Side-chain requirements of a minibinder against a bacterial copper chaperone

The target is a copper chaperone from Brochothrix thermosphacta, or possibly one domain of it, and the binder is a helical protein of 94 residues.

Target sequence: MKTEIINVAGMSCQHCVNTIESSVKGLEGVSTVEVELPSGSVTVVFDPLKIGLAQIETAISERGYDIN

Starting binder sequence: SRAERELFRRFSRLVVRVGAKILAQAGVEEPEEIARDIFGISMAVVRKKGEDEEAVFRRIKELFPGISEELVKTFVQMFFVLYRRYRRQLKALN

Predicted complex (target, then binder):
Amino acid sequence: MKTEIINVAGMSCQHCVNTIESSVKGLEGVSTVEVELPSGSVTVVFDPLKIGLAQIETAISERGYDIN
Amino acid sequence: SRAERELFRRFSRLVVRVGAKILAQAGVEEPEEIARDIFGISMAVVRKKGEDEEAVFRRIKELFPGISEELVKTFVQMFFVLYRRYRRQLKALN
């Protein structure tokens, strides 16, 4: 398992947090997701043999959030 | 200072929250309590020996022989990712 922190802009409310956590946790290979507010930092724990950081970031950006 | 205490509190809460999720997914009972214990052990080792990941790993294995090696490794790697961020943020305050 690998841990990465992704900095996401524009996340200001718990609904946004719930959406990101659900979307990212639903990806195969992602074990754990935790979002911090107000910073917008997203901590992910994932299996690098199943999914890469870029795929996780794409899932976030497809929801309309910018990756810093 | 107050800012330093607040940074540490945010860091510790995040480690415990992520750690509890890691443990719960693996079926560990009382995952929040165990995550708090492992965080405390990790900090005690770091305060005494610095960023020695092997020393933290060995101490946790010794105190929690029922937790798999792979699970301990995952927790320790997560701890040090967040610890290094905390150290950078602490430096930025000073």

The site lies mainly on the target's β-strands, where hydrophobic I5 and V45 sit among the small polar residues T3, S31, T32, S41 and T43 and the acidic E34 and E36. Binder helix 1 runs past target residues S31 to E36, while helix 4 covers target M1, T3 and I5.

All structures and binding changes described here are computed predictions, not experimental observations. Each step places one or more mutations in the template, the best binder so far, and is judged against it.

The first step combines I22Y, V81W and R85K. Binder I22 grazes target T32 and V45, V81 rests on target T3 and I5, and R85 lies against I5 while forming a salt bridge with target E36. Should these mutations be adopted, the target is predicted to be held far more weakly. No reliable pose emerges. Two large aromatic rings may crowd the strands, although the shorter reach of lysine could also contribute.

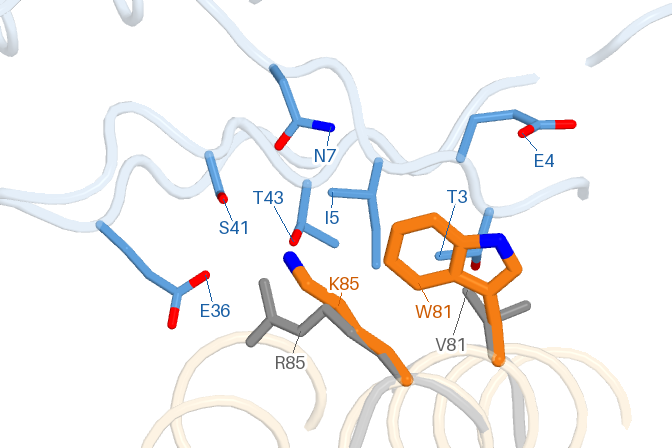
R85K and V81W overlaid on the template's pose near target T3, I5 and E36, with old side chains in gray, new ones in orange and target residues in blue. Here and below, any dashes link polar atoms that lie close in one sampled model; some don't hold up in repeat predictions, and the text doesn't count them.

The second step makes L14N, V18N and L82F. Binder L14 packs against target E34 and E36, V18 against E34, and L82 against I5. The variant's predicted binding falls far short of the template's, and its placement is uncertain. Asparagine is polar and a poor helix former, so it may spoil the nonpolar face of helix 1, but the bulk of F82 cannot be excluded.

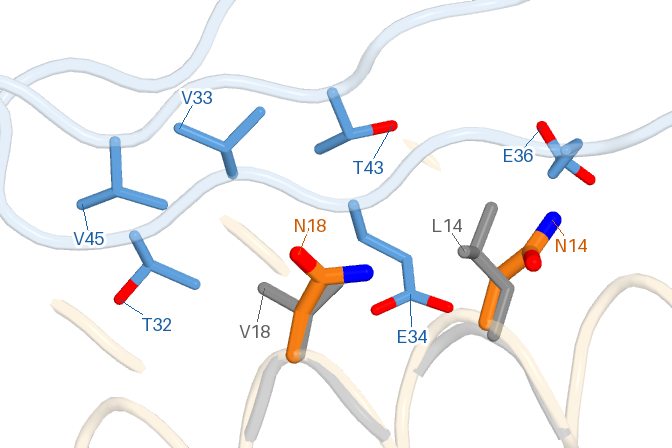
V18N and L14N overlaid on the template's pose near target E34, E36 and T43.

Next come Q77D and L82I, where binder Q77 brushes target M1 and L82 packs against target I5. The expected effect on affinity is beneficial, and the variant becomes the template. D77 lightly touches target M1 and T3, and I82 skims I5 and T43. These marginal contacts do not explain the gain or show which mutation provides it.

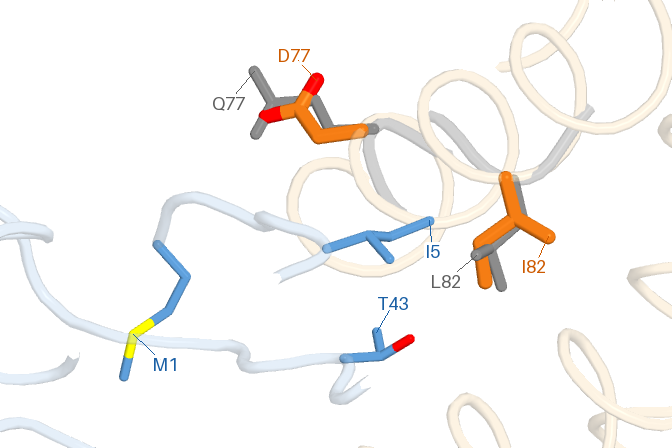
L82I and Q77D with target M1, I5 and T43.

R85Q alone replaces the arginine that lies on target I5 and pairs with E36. Modeling suggests that the binder loses affinity. Q85 still covers I5 but cannot form the salt bridge. Binder R10 pairs with E36 instead, apparently without making up the loss.

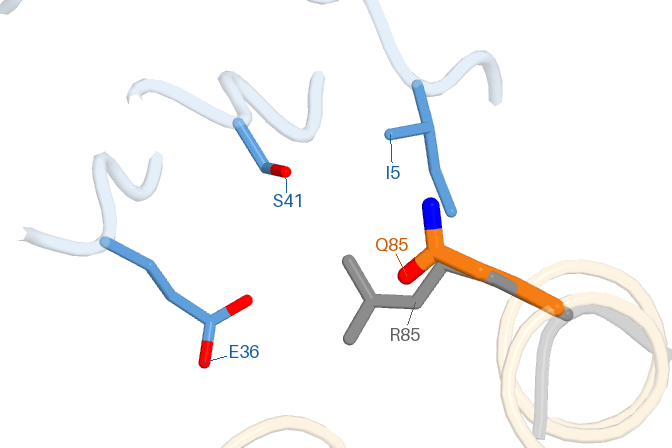
R85Q with target I5, E36 and S41.

R85L puts a hydrophobic residue in the same position over target I5 and E36. For this variant, the predicted affinity declines. Leucine, like glutamine, keeps the I5 contact and loses the salt bridge. The pair of results suggests that packing is insufficient here, and that arginine is useful because its aliphatic stem covers I5 while its charged tip reaches E36.

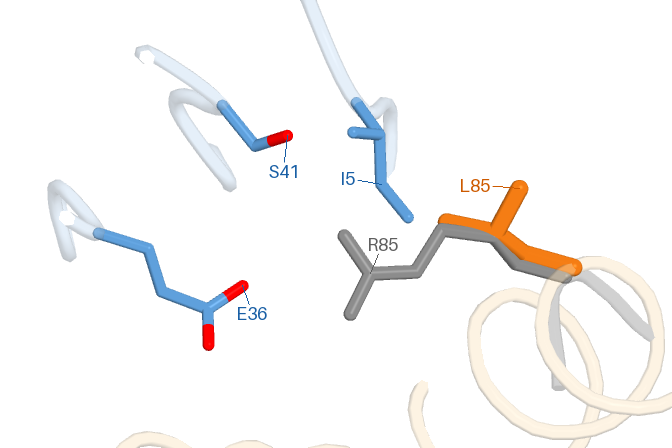
R85L with target I5, E36 and S41.

The sixth step pairs Q25D with V81S. Binder Q25 forms a hydrogen bond with target S31, and V81 sits on target T3 and I5. Introducing both is predicted to lower binding sharply, and no dependable pose is found. Aspartate may be too short to preserve the hydrogen bond, while serine offers little nonpolar surface to I5.

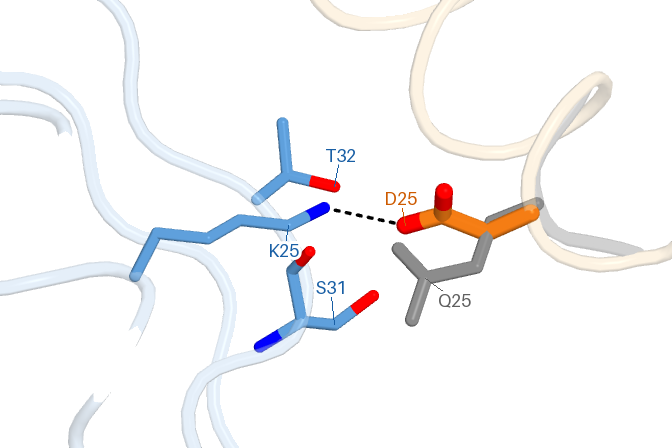
Q25D with target K25, S31 and T32.

V81I is then combined with R85L, altering the binder's valine over target T3 and I5 and its arginine beside I5 and E36. With both adopted, the target is expected to be held much more weakly. The complex has no settled arrangement. Since R85L alone costs less, the extra methyl group at position 81 seems to add to the damage, at least when the salt bridge is absent.

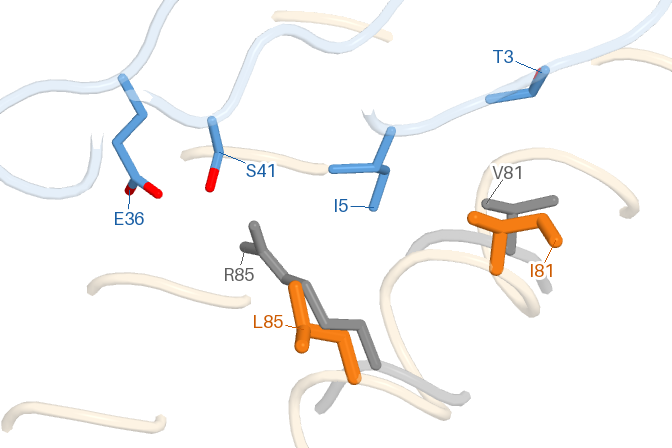
V81I and R85L with target T3, I5 and E36.

The eighth step brings together L14V, Q25L and I82V. Binder L14 covers target E34 and E36, Q25 bonds to target S31, and I82 skims target I5 and T43. The variant underperforms the template in predicted binding. V14 packs only against E36, L25 merely brushes S31 and T32, and V82 just reaches I5. Binder R85 gains a hydrogen bond to target S41, but the thinner packing and the lost S31 bond probably outweigh it.

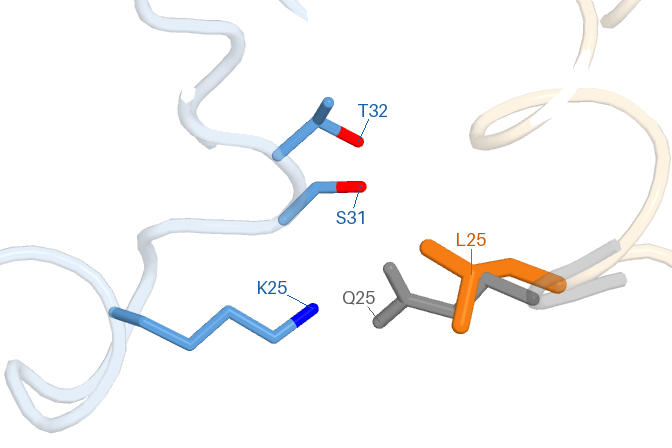
Q25L with target K25, S31 and T32.

L14M and Q25D again change the leucine on target E34 and E36 and the glutamine bonded to target S31. The computed effect on affinity is strongly detrimental. M14 keeps both packing partners, and binder D25 trades S31 for a salt bridge with target K25. Binder R10 and R85 also gain bonds to target E36 and S41, respectively. Exposed ion pairs often contribute little, so losing the S31 bond may matter more, although methionine's flexibility could share the cost.

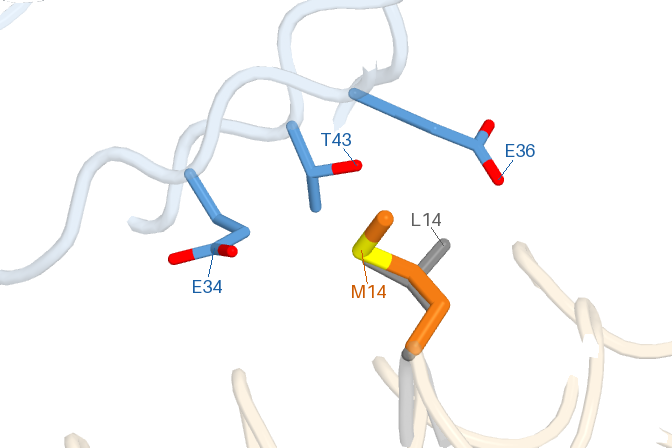
L14M with target E34, E36 and T43.

The tenth step makes V18A and Q25Y. In this template, binder V18 packs against target E34 and T43, and Q25 bonds to target S31. Modeling indicates a large loss of affinity, with no trustworthy pose. Alanine may leave a gap under helix 1, and tyrosine may be too bulky and rigid to bond as glutamine does.

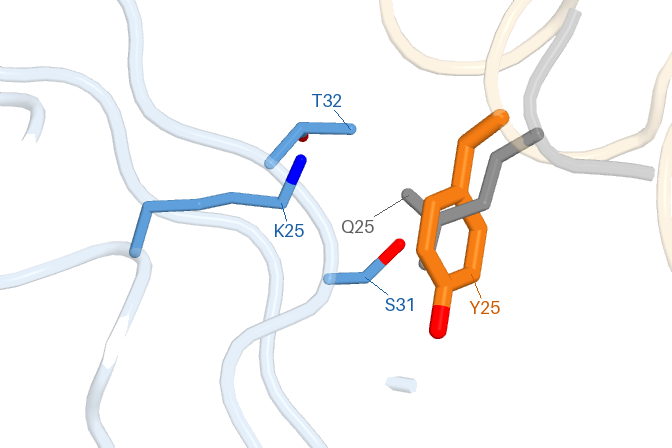
Q25Y with target K25, S31 and T32.

I82H replaces a binder residue that only skims target I5 and T43. The predicted affinity declines. H82 packs against both and forms a hydrogen bond with T43, and binder R85 bonds to target S41, but binder L14 loses its packing on target E34. The ring may gain its contacts by disturbing helix 1, and partly burying a polar group carries its own cost.

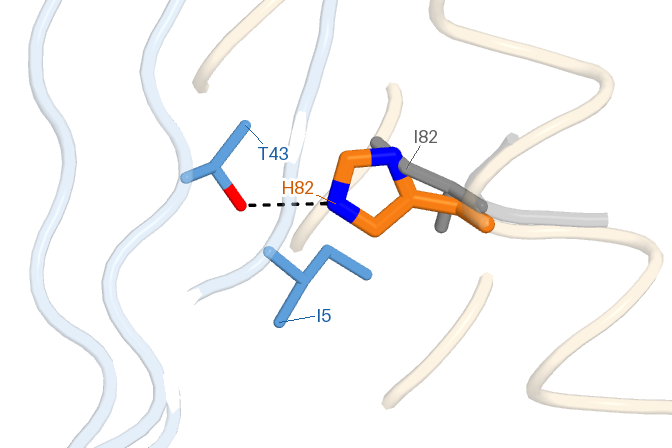
I82H with target I5 and T43.

I22V shortens the binder residue that grazes target T32 and V45. Introducing it is expected to leave binding essentially intact, and the template keeps I22. V22 packs against V45, which suggests that a smaller aliphatic group serves this hydrophobic spot about equally well.

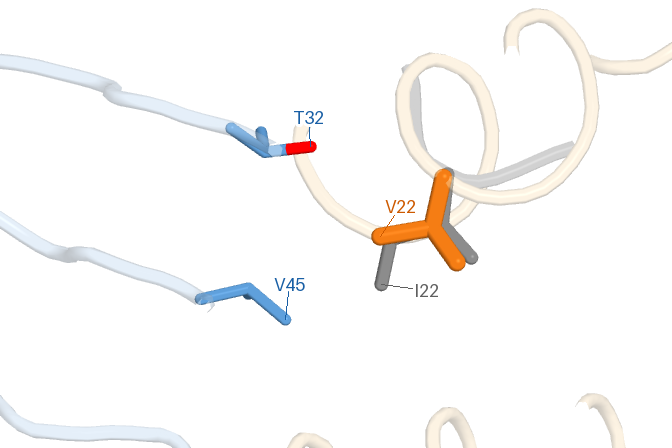
I22V with target T32 and V45.

G40F changes a glycine in binder helix 2 that has no lasting contact with the target. Should it be adopted, the target is predicted to be held more tightly, and it is carried forward. F40 makes no stable contact either, so any effect is presumably indirect. Replacing a flexible glycine may steady the helix or improve packing within the binder.

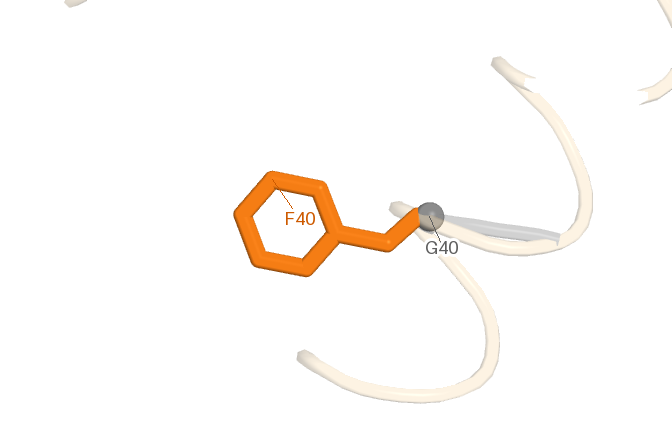
G40F, with no target residue near enough to be drawn.

The fourteenth step joins I38M, at a helix 2 position out of steady contact with the target, to R85Q, at the arginine that meets target I5 and E36. Predicted binding falls well below the template's. M38 stays clear of the target, Q85 retains only I5, and binder R10 again pairs with E36. The loss exceeds that of R85Q alone, so M38 may unsettle the fold, although the two comparisons use different templates.

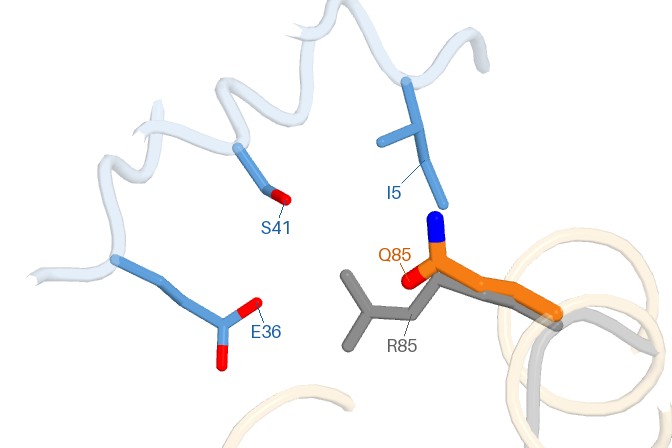
R85Q with target I5, E36 and S41.

I22L, F64H and R87L follow. Binder I22 grazes target T32 and V45, whereas F64, in a loop, and R87, in helix 4, have no persistent target contact. The predicted effect on affinity is favorable, and all three enter the template. L22 packs against T32 and V45, while H64 and L87 remain off the interface. Leucine's shape and helical preference offer a plausible explanation, but its contribution is not isolated.

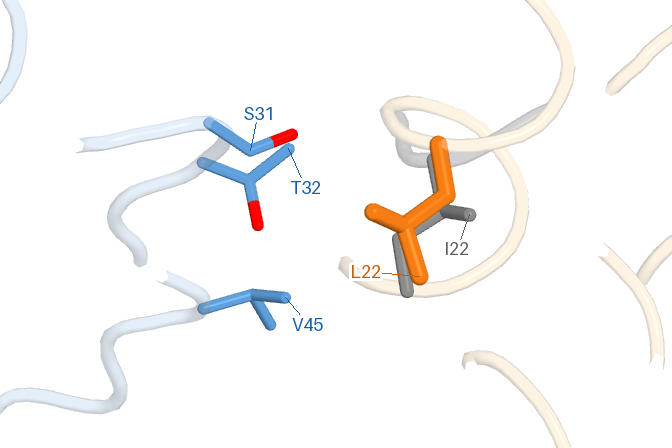
I22L with target S31, T32 and V45.

The next step combines R17Y, T74P and R85V. Binder R17 lies against target E34 and forms a salt bridge with it, T74 rests on target M1, and R85 meets target I5 and E36. Modeling suggests that the binder loses much of its affinity, and it cannot be placed with confidence. Removing both arginines takes charged partners from both glutamates, and proline may also distort helix 4.

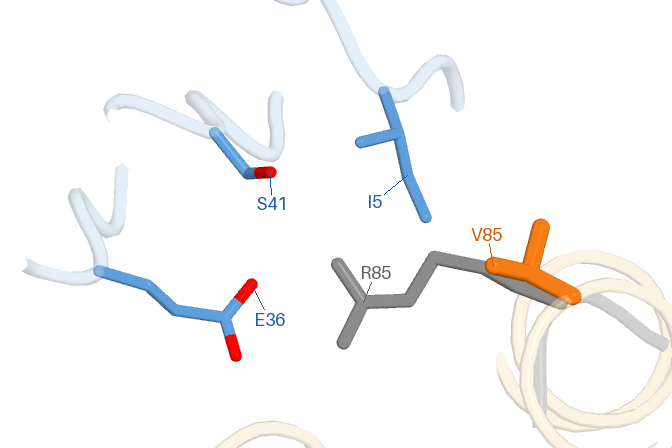
R85V overlaid on the template's pose near target I5, E36 and S41.

R10M, R17K and V81I alter binder residues that respectively brush target E36, pair with E34, and cover T3 and I5. For this variant, the computed affinity decreases. M10 no longer holds any contact, but K17 keeps the salt bridge and I81 keeps both packing partners. The contacts leave the cause unclear; lost charge near E36 and a poorer fit of lysine or isoleucine are all possible.

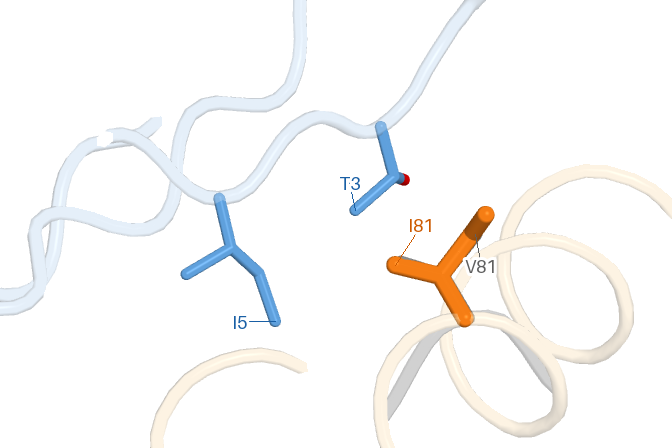
V81I with target T3 and I5.

The eighteenth step makes R10L, V18K and L22V. Binder R10 lightly touches target E36, V18 packs against E34, and L22 against T32 and V45. Introducing these mutations is predicted to lower binding greatly, and no convincing pose results. Valine was tolerated at position 22 earlier, and a pose survived R10M, so suspicion falls mainly on K18. Despite the nearby glutamate, a long charged chain may not fit where valine packs.

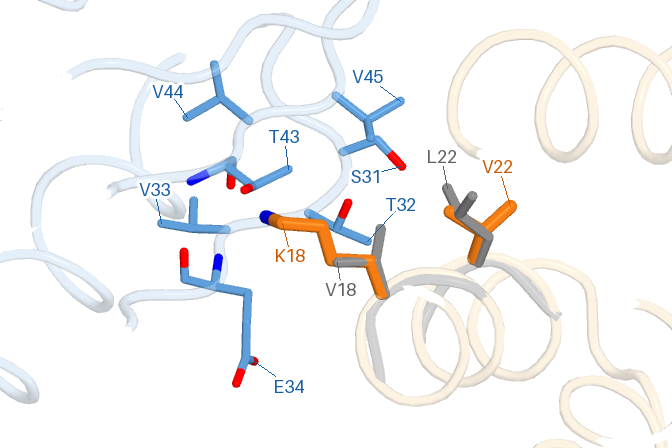
V18K and L22V overlaid on the template's pose near target T32, E34, T43 and V45.

A26E, K48E and Y86R change binder helices 1, 2 and 4, each at a position without steady target contact. With these adopted, the target is expected to be held more tightly, and the variant becomes the template. None of the new residues engages the target consistently, so contacts do not account for the gain. Altered surface charge or helix stability may be responsible.

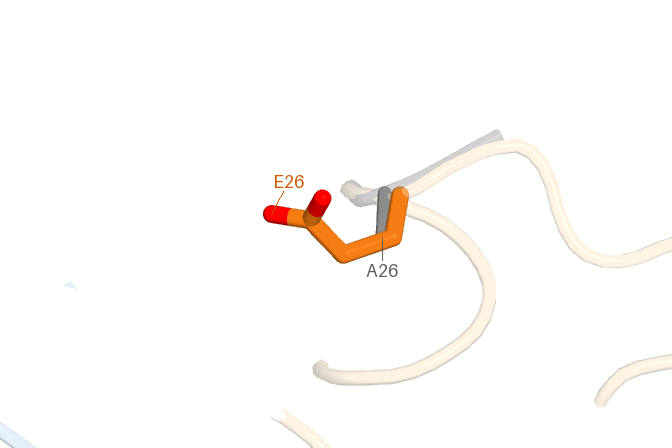
A26E, with no target residue near enough to be drawn.

This variant is the best design overall. It carries I22L, A26E, G40F, K48E, F64H, Q77D, L82I, Y86R and R87L, has a confidently modeled interface, and is predicted to bind far better than the starting design.

Final binder sequence: SRAERELFRRFSRLVVRVGAKLLAQEGVEEPEEIARDIFFISMAVVREKGEDEEAVFRRIKELHPGISEELVKTFVDMFFVIYRRRLRQLKALN

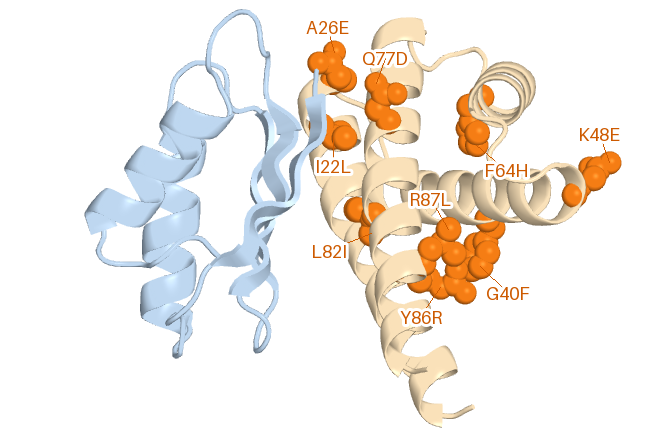
The final complex, with the target in pale blue, the binder in pale orange and the side chains that differ from the start as orange spheres.

The predictions favor a binder that meets the target's glutamates with long basic side chains and lays modest aliphatic groups against the strands. The best-supported requirement is binder R85, which covers target I5 and pairs with E36; neither glutamine nor leucine substitutes for it. In the final model, binder R17 and K21 pair with target E34, and K21, never varied, also packs against T32 and bonds to the backbone of V33. Binder Q25 forms hydrogen bonds with target S31 and T32, and every variant replacing it fares worse, although always alongside other mutations.

For packing, the predictions favor binder L14 and V18 against the stems of the target's glutamates, leucine or a similar aliphatic residue at position 22 over target V45, and V81 over target T3 and I5. Binder T74 and M78 complete the interface on target M1 and T3. On evidence mostly from combined mutations, the changes to avoid are aromatic rings at binder positions 22, 25, 81 and 82, polar or charged residues at 14 and 18, and a change of size at 18 or 81. A new hydrogen bond or salt bridge is not in itself a predicted gain. Once the central contacts are in place, the predictions favor preserving them and refining the surrounding scaffold, where most of the retained mutations lie.